# Shaping a small helical binder for bacterial NADH dehydrogenase subunit E

Let's begin with a phenylalanine. It sat at the end of a helix in our target, bacterial NADH dehydrogenase subunit E, and offered its flat, oily ring to a 63-residue minibinder built from three helices. All the structures and binding effects here were computed with a model, and none was measured.

Here is the target: MSEMKLACDVAEQVRAICDKHGNQPGELINILHEAQHLHGYLPEEMQRIIASKLNIPVSRVYGVVTFYTFFTMQPKGKHPISVCMGTACYVRGSEKLLEEFKRVLGIEVGETTPDGKYSLDCLRCVGACGLAPVVMIGDKVYGRLQPIDVKKILEEEDEKD

And here is the starting binder: PSFREFRRRFDEILDDLVDYFEGFARHYSLDEAARRVARRFRFSEREYRYARRRLIERYRERQ

Predicted starting complex, target first:
């Protein structure tokens, strides 16, 4: 079994983050932000370390981590893809757009492609913009996408590697 | 996804969110603290209005 264990130095850095915040349960969200910034994502083993340091149930950590798409339990891809599932985008077909990304990439929401190039997430945006449905890939914003556009956009992003 | 589900999940972790909110409330007005929480988690306007009310209510109950 070759995966899923944190490197010893990452685990120690996460414990140091908790120590810096006094191991206080009230600092949970701040700790999670710093831990995700450090490692890029919040795998289950990291959540167990944080729960142990704060002396709280891991289910409480998991509840916070899964509450928002800002936190992720999976490694981000080199080109993270975020599909807006806010109300305006949903009404304009973001669900079908999301399904096409899943199909073309061969992954589910919250996953990263095996080559590490793309990850797929949902997000909520602050309001309707004239660009709905909106997808972000890396720092680029794509608006008014249709499912047929997905393959072409990914081919363009592939050329950047 | 739905606003009903947002409220349910928000309420499940309300005390953790209030703890985070209190970090801002030490330095900013309660309204600004709620805006900072909403901005960090990218709440929609509807979600923000719900969150602001619940965060401030619970914060005041703790005082």
């Amino acid at each position: 079994m070759s995966e899923m264990k944190l490197a010893c130095d990452v685990a120690e850095q996460v414990r140091a983050i908790c120590d810096k915040h006094g191991n206080q349960p009230g600092e949970l969200i701040n700790i999670l932000h710093e831990a995700q910034h450090l490692h890029g994502y919040l795998p289950e083993e990291m959540q167990r370390i944080i729960a142990s340091k704060l002396n709280i149930p891991v289910s409480r950590v998991y509840g916070v981590v899964t509450f928002y798409t800002f936190f992720t339990m999976q490694p981000k891809g080199k080109h993270p893809i975020s599909v807006c599932m806010g109300t305006a985008c949903y009404v304009r077909g973001s669900e079908k757009l999301l399904e096409e990304f899943k199909r073309v990439l061969g992954i589910e929401v919250g996953e990263t492609t095996p080559d590490g190039k793309y990850s797929l997430d949902c997000l909520r945006c602050v309001g309707a913009c004239g660009l709905a449905p909106v997808v972000m890939i890396g720092d680029k914003v794509y608006g008014r996408l249709q499912p047929i556009d997905v393959k072409k956009i990914l081919e363009e992003e592939d050329e950047k590697d | 996804p739905s606003f009903r589900e947002f409220r349910r999940r928000f309420d499940e972790i309300l005390d953790d969110l209030v703890d985070y909110f209190e970090g801002f409330a030490r330095h900013y007005s309660l309204d600004e603290a709620a805006r900072r929480v909403a901005r960090r988690f990218r709440f929609s306007e509807r979600e923000y209005r719900y969150a602001r009310r619940r965060l401030i209510e619970r914060y005041r109950e703790r005082q």

That ring was the target's Phe67, and the binder's Phe6, Arg9, Phe10, Ile13 and Phe43 gathered around it. Farther along the binder's first helix, Asp16 paired with target Arg60, while Asp19 and Tyr20 met the target's stretch from Gly26 to Asn30. The second helix brought Arg40 to target His33, and Phe41 to target Ile29 and Tyr68.

Each mutant was made from, and compared with, the best design so far, which I'll call the baseline. Every replacement was in the binder.

## Glu47→Trp

The first mutant carried Glu47→Trp, in the third helix, and was predicted to bind worse. The glutamate had no lasting contact with the target, yet with a bulky aromatic side chain in its place, the binder could no longer be positioned reliably. The contacts didn't explain this, and the starting design remained the baseline.

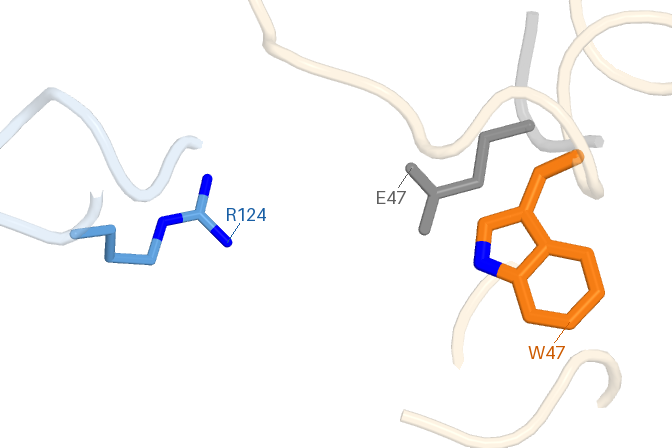
Glu47→Trp is shown with target Arg124, with the old side chain in gray, the new one in orange and the target in blue. Dashes in these pictures mark polar contacts in a single prediction; the text goes by what most predictions agree on, which may be fewer bonds.

## Glu47→Gln

At the same position, Glu47→Gln left predicted binding about where it was. Glutamine kept the shape of glutamate without its charge, and it too stayed out of steady contact with the target. The charge therefore seemed dispensable, but the replacement wasn't kept.

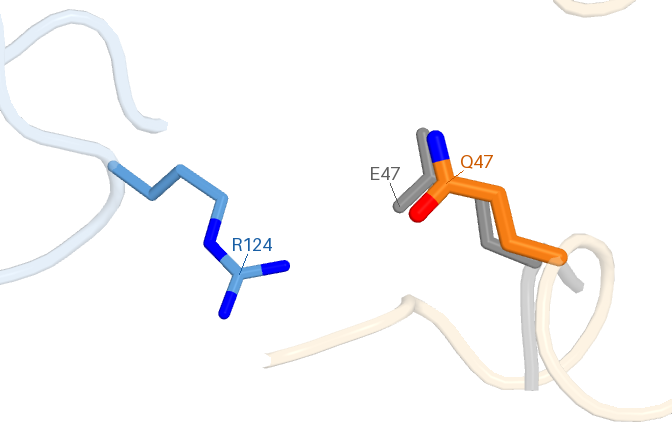
Glu47→Gln appears with the target's Arg124.

## Phe41→Met

In the second helix, Phe41→Met was predicted to bind about as well as the baseline. The ring had rested against target Ile29 and Tyr68, whereas methionine reached only Tyr68. Binder Arg40 also lost its hydrogen bond and packing with target His33, while binder Leu17 picked up target Ile29. A flexible hydrophobic chain, perhaps helped by that leucine, apparently made an adequate substitute. The baseline kept its phenylalanine.

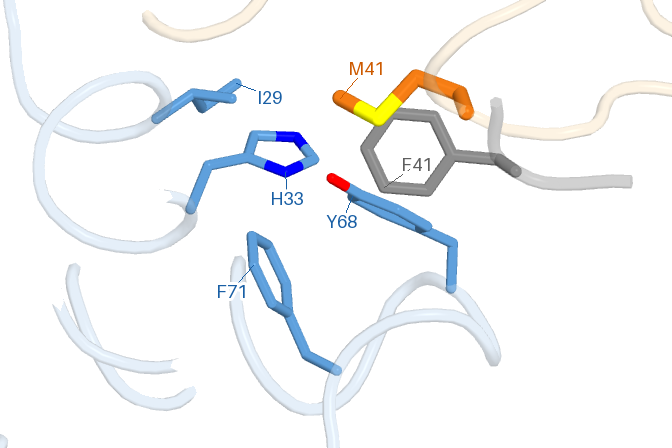
Phe41→Met is drawn with target Ile29, His33, Tyr68 and Phe71.

## Arg9→Tyr, Asp16→Gln and Glu45→Val

Together, Arg9→Tyr, Asp16→Gln and Glu45→Val were predicted to destabilize the complex severely. In the first helix, Arg9 had leaned on target Phe67, and Asp16 had touched target Val64 and formed a salt bridge with target Arg60. Glu45, in the third helix, had no regular partner on the target. The mutant gave no trustworthy arrangement and was dropped. A neutral glutamine cannot make that salt bridge, which offered one plausible cause, but the three effects couldn't be separated.

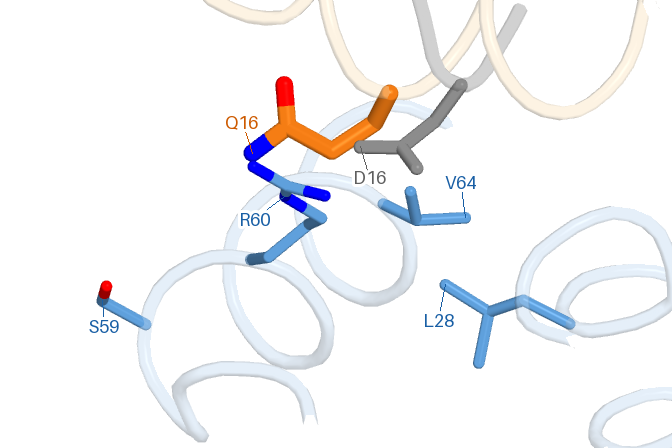
Asp16→Gln is shown with target Leu28, Ser59, Arg60 and Val64.

## Phe41→Gln

Back in the second helix, Phe41→Gln gave a mutant predicted to bind worse. Phenylalanine had covered target Ile29 and Tyr68, but with glutamine the binder's placement became uncertain. Compare methionine, which is similar in size and was tolerated. The difference suggested that this patch needed a nonpolar partner, though not necessarily a ring. Phe41 stayed.

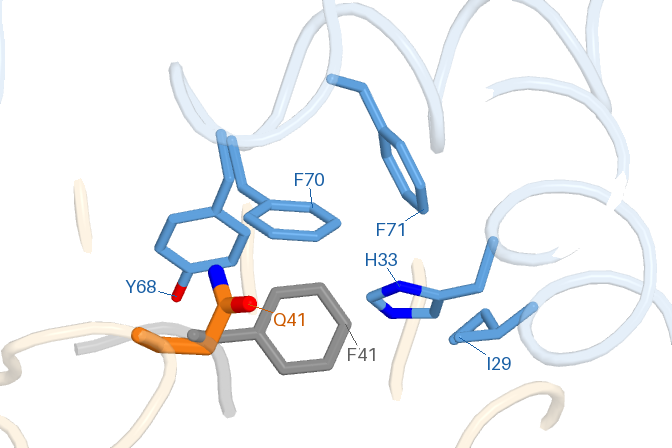
Phe41→Gln, with the mutant laid onto the earlier design's pose, is drawn with target Ile29, His33, Tyr68, Phe70 and Phe71.

## Arg9→Lys

Arg9→Lys made little difference to the predicted stability of the complex. Lysine lay against target Phe67 as arginine had, and binder Leu17 added contacts with target Ile29 and Phe67. Both side chains carry a positive charge on a long stalk, and either seemed to suit the ring in this design. The baseline was unchanged.

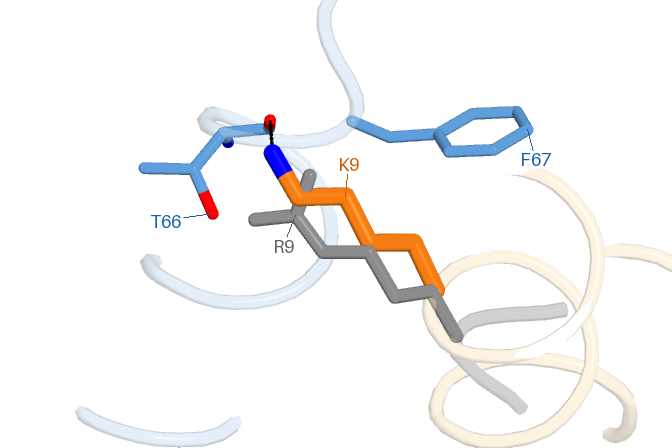
Arg9→Lys appears with the target's Thr66 and Phe67.

## Asp19→Tyr

Farther down the first helix, Asp19→Tyr was predicted to destabilize the complex. Aspartate had sat against Gly26 in a target loop, and the tyrosine mutant found no convincing way to dock. Touching a glycine means approaching the backbone closely, so a large ring may simply have lacked room. This mutant was set aside.

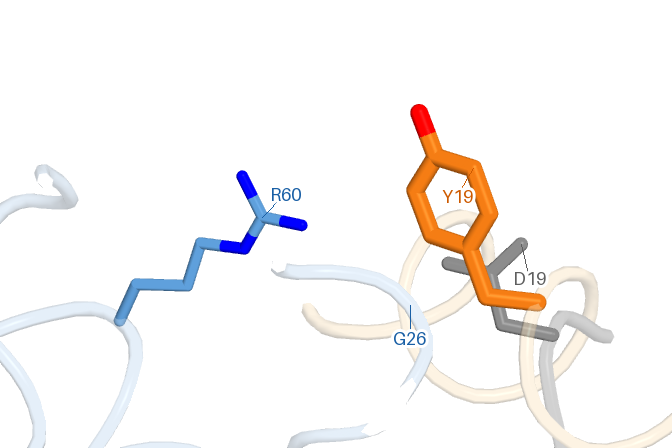
Asp19→Tyr is shown with target Gly26 and Arg60.

## Ala25→Val and Glu47→Gln

With Ala25→Val in the first helix and Glu47→Gln in the third, the design was predicted to bind much as before. Neither position engaged the target consistently, before or after. Binder Arg40 gained a contact with target Tyr68, to no evident benefit, and the pair wasn't carried forward.

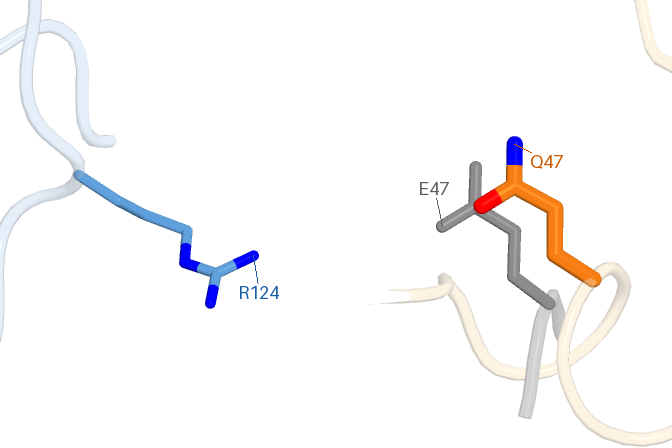
Glu47→Gln is drawn with target Arg124.

## Glu45→Gln and Glu47→Gln

The pair Glu45→Gln and Glu47→Gln was predicted neither to stabilize nor to destabilize the complex appreciably. These third-helix residues stayed outside the interface as acids and as amides, which probably explained why removing their charges mattered so little. The starting design was still the baseline.

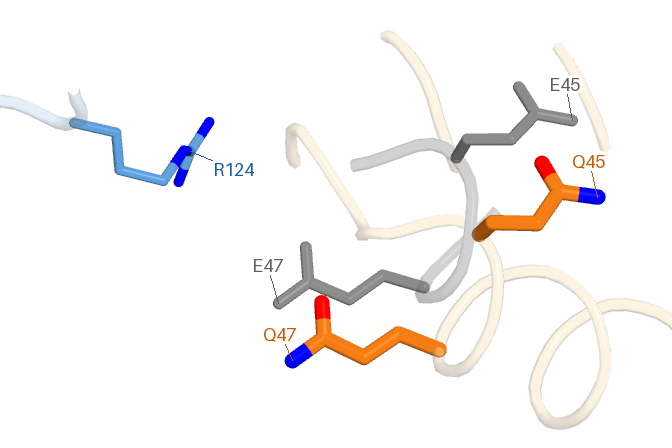
Glu45→Gln and Glu47→Gln appear with the target's Arg124.

## Ile13→Thr and Asp15→Glu

The next mutant combined Ile13→Thr and Asp15→Glu, both in the first helix, and was predicted to bind better. Isoleucine had pressed against target Gly63, Val64 and Phe67. Threonine kept Val64 and reached target Tyr68, both touching it and hydrogen-bonding to it. Position 15 had no steady contact in either form.

The surroundings adjusted too. Binder Arg9 gained a hydrogen bond to the backbone of target Gly63, binder Leu17 met target Tyr68, and binder Phe41 met target Phe70, while the binder's loop residue Phe43 left target Phe67. Threonine is branched like isoleucine but carries a hydroxyl, a natural partner for tyrosine. That made it the likelier contributor, although it was never tried alone. Both replacements entered the baseline.

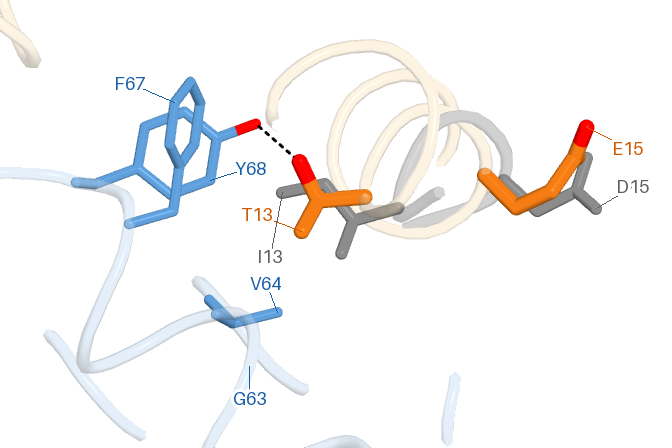
Ile13→Thr and Asp15→Glu are shown with target Gly63, Val64, Phe67 and Tyr68.

## Asp16→Glu and Glu47→Asp

Exchanging acids through Asp16→Glu and Glu47→Asp produced a design predicted to bind far worse. The longer Glu16 kept the salt bridge to target Arg60 and the contact with target Val64, while trading its packing on Arg60 for target Leu28. Position 47 remained off the interface. Such modest changes didn't account for so large a loss, and the pair was discarded.

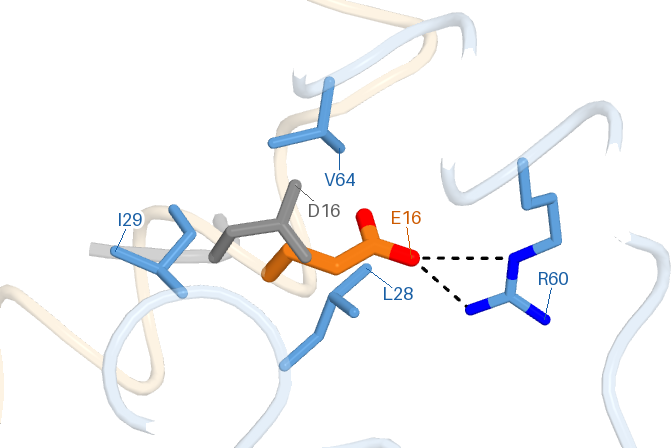
Asp16→Glu is drawn with target Leu28, Ile29, Arg60 and Val64.

## Asp16→Glu, Leu17→Ile and Glu47→Gln

The combination of Asp16→Glu, Leu17→Ile and Glu47→Gln was predicted to stabilize the complex. Glu16 preserved the salt bridge to target Arg60 and the contact with target Val64. Next door in the first helix, Ile17 lay against target Tyr68 as leucine had, and Gln47 found no lasting partner.

Notice that Asp16→Glu had now appeared in both a large loss and a gain. Its companions evidently mattered, but the contacts didn't reveal how. All three replacements joined the baseline.

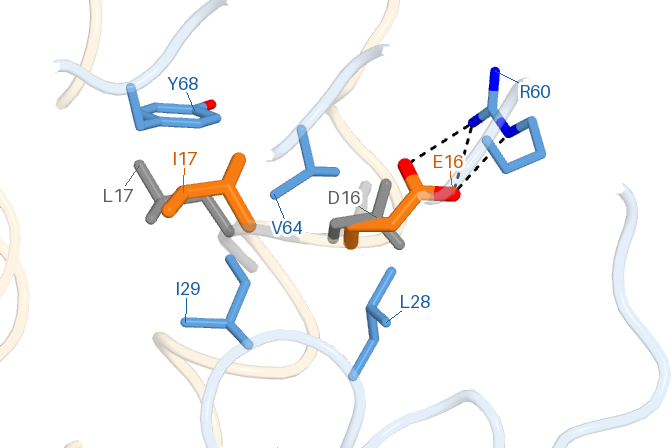
Asp16→Glu and Leu17→Ile appear with target Leu28, Ile29, Arg60, Val64 and Tyr68.

## Arg9→Lys and Ile17→Phe

Predicted binding became much worse with Arg9→Lys and Ile17→Phe. In the baseline, Arg9 had hydrogen-bonded to target Thr66 and the backbone of target Gly63 while touching Phe67. Lysine lay against target Phe67 and Tyr68 without those bonds. Phe17 kept target Tyr68 and added Ile29, but the whole binder shifted.

Binder Phe10 came off target Phe67, and binder Thr13 and Glu16 came off target Val64. Binder Pro1 and Glu16 found target Phe67 and Gly26, respectively, but binder Asp19 ended up near another negative charge, target Glu27. Lysine had been tolerated before Arg9 acquired its hydrogen bonds, so the cause could have been their loss, the bulk of Phe17, or both. Neither replacement was kept.

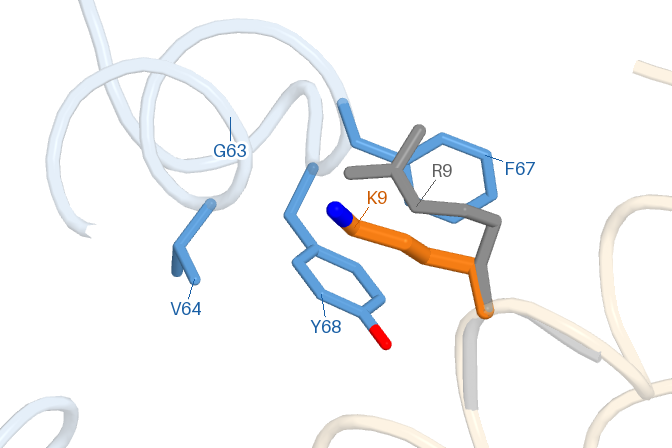
Arg9→Lys, with the old binder laid onto the new pose, is shown with target Gly63, Val64, Phe67 and Tyr68.

## Tyr20→Lys

On its own, Tyr20→Lys was predicted to destabilize the complex greatly. This first-helix tyrosine had lain across target Ile29 and Asn30, and with lysine no dependable docking emerged. A slender, charged chain was presumably a poor substitute for a broad ring over hydrophobic Ile29. The baseline retained Tyr20.

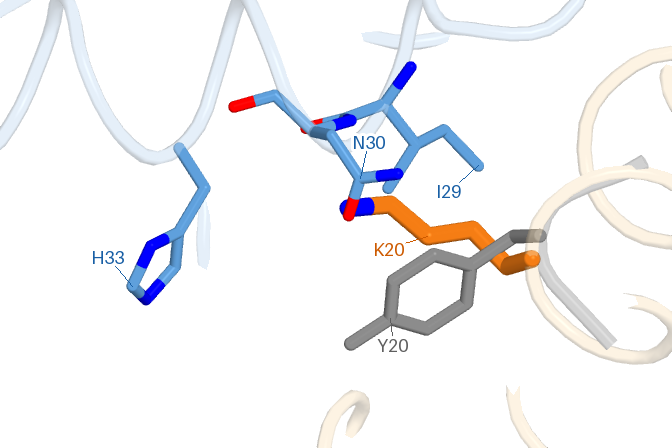
Tyr20→Lys, with the mutant laid onto the earlier design's pose, appears with target Ile29, Asn30 and His33.

## Asp19→Ser

One residue earlier, Asp19→Ser was predicted to bind better. Where aspartate had only rested on target Gly26, serine hydrogen-bonded to that residue's backbone, and its own backbone bonded to target Asn30. Binder Glu16 gained target Gly26 and Ile29, and binder Tyr20 reached target His33. In exchange, binder Thr13 and Glu16 left target Val64, and binder Phe41 left target Ile29.

A small, neutral hydroxyl group probably let the helix settle against this loop, which also held the target's acidic Glu27. That reading fitted the earlier trouble with tyrosine. Ser19 became part of the baseline.

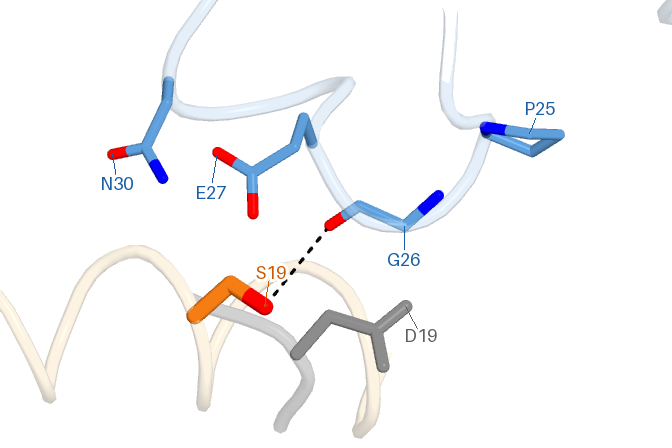
Asp19→Ser is drawn with target Pro25, Gly26, Glu27 and Asn30.

## Phe6→Met, Arg9→Met and Ser19→His

A mutant bearing Phe6→Met, Arg9→Met and Ser19→His was predicted to bind far worse. Phe6 and Arg9 had flanked target Phe67, Arg9 had bonded to the backbone of target Gly63, and Ser19 had held target Gly26 and Asn30. The new complex was too uncertain for its contacts to be read. Disturbing both ends of the binding helix may have been too much, but no single replacement could be blamed, and none was retained.

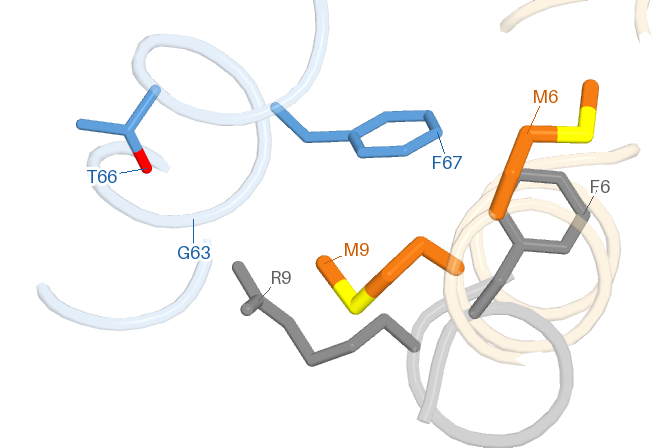
Phe6→Met and Arg9→Met are shown with target Gly63, Thr66 and Phe67.

## Thr13→Ile, Ser19→Asp and Glu57→Arg

A large destabilization was predicted for Thr13→Ile, Ser19→Asp and Glu57→Arg. The first two restored starting residues, removing the hydroxyls at positions that had bonded to target Tyr68 and Gly26. Glu57, in the third helix, had made no steady contact. The mutant couldn't be placed with confidence. The result was consistent with those hydrogen bonds mattering, although the charge reversal might also have contributed. The baseline stood.

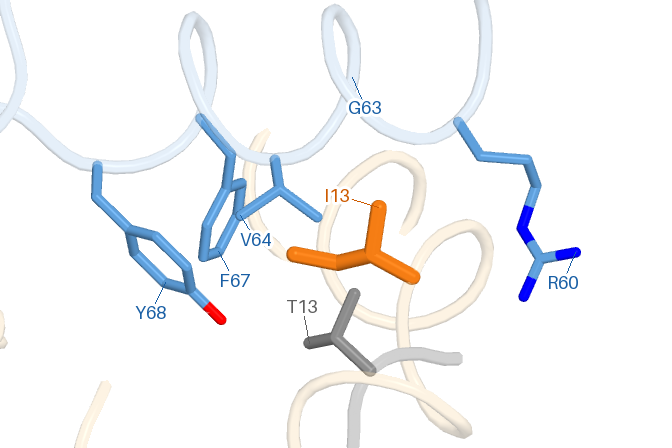
Thr13→Ile appears with target Arg60, Gly63, Val64, Phe67 and Tyr68.

## Ser19→Asp and Ala25→Val

Pairing Ser19→Asp with Ala25→Val gave a design predicted to bind worse. Aspartate merely touched target Gly26, without the hydrogen bonds to it and to target Asn30, and position 25 stayed clear of the target. Binder Thr13 and Glu16 returned to target Val64, Glu16 left target Gly26 and Ile29, and the backbone of binder Glu12 lost its bond to target Arg60. Because Ala25→Val had been harmless in an earlier pair, losing serine was the likelier cause. The mutant wasn't adopted.

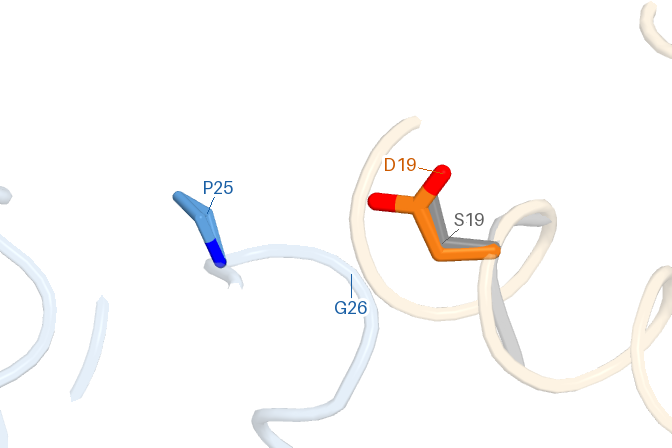
Ser19→Asp, with the old binder laid onto the new pose, is drawn with target Pro25 and Gly26.

## The replacements carried forward

The best design overall carried Ile13→Thr, Asp15→Glu, Asp16→Glu, Leu17→Ile, Asp19→Ser and Glu47→Gln. It was predicted to bind far better than the starting binder, and its interface was modelled with confidence.

Here is its sequence: PSFREFRRRFDETLEEIVSYFEGFARHYSLDEAARRVARRFRFSERQYRYARRRLIERYRERQ

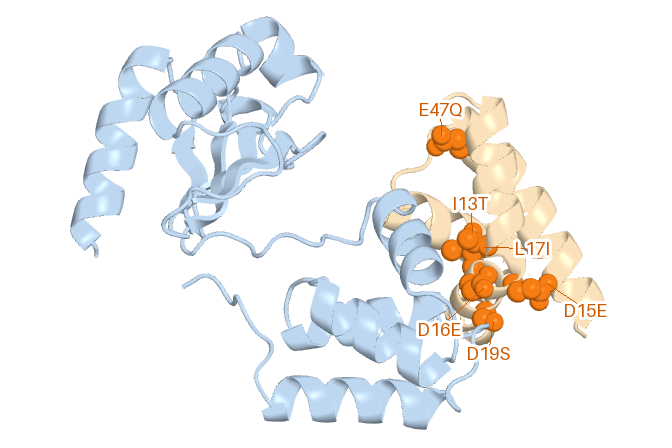
The whole final complex is shown with the target in pale blue, the binder in pale orange and the side chains that differ from the start as orange spheres.

## What this target wanted

The predictions favored a first helix that combined hydrophobic packing with well-placed polar groups. Binder Phe6, Arg9 and Phe10 surrounded target Phe67, with the arginine also bonding to the backbone of target Gly63. Binder Thr13 offered a hydroxyl to target Tyr68, an acid at binder position 16 paired with target Arg60, and binder Ile17 covered target Ile29 and Tyr68. Those last three positions were only ever changed in combinations, so their individual preferences remained less certain.

The clearest lessons came from single replacements. The predictions favored a small hydrogen-bonding residue at binder position 19, beside target Gly26, and tyrosine over lysine at position 20, against target Ile29 and His33. At position 41 they favored a hydrophobic side chain, which finally nestled among target Tyr68, Phe70 and Phe71.

They disfavored bulk or a return to aspartate at binder position 19, lysine at 20 and a polar amide at 41, and they gave reason for caution about enlarging 17 while replacing Arg9. The third helix made no steady contacts and accepted glutamines, but tryptophan at 47 was predicted to weaken binding, so even away from the interface the predictions didn't favor every side chain equally.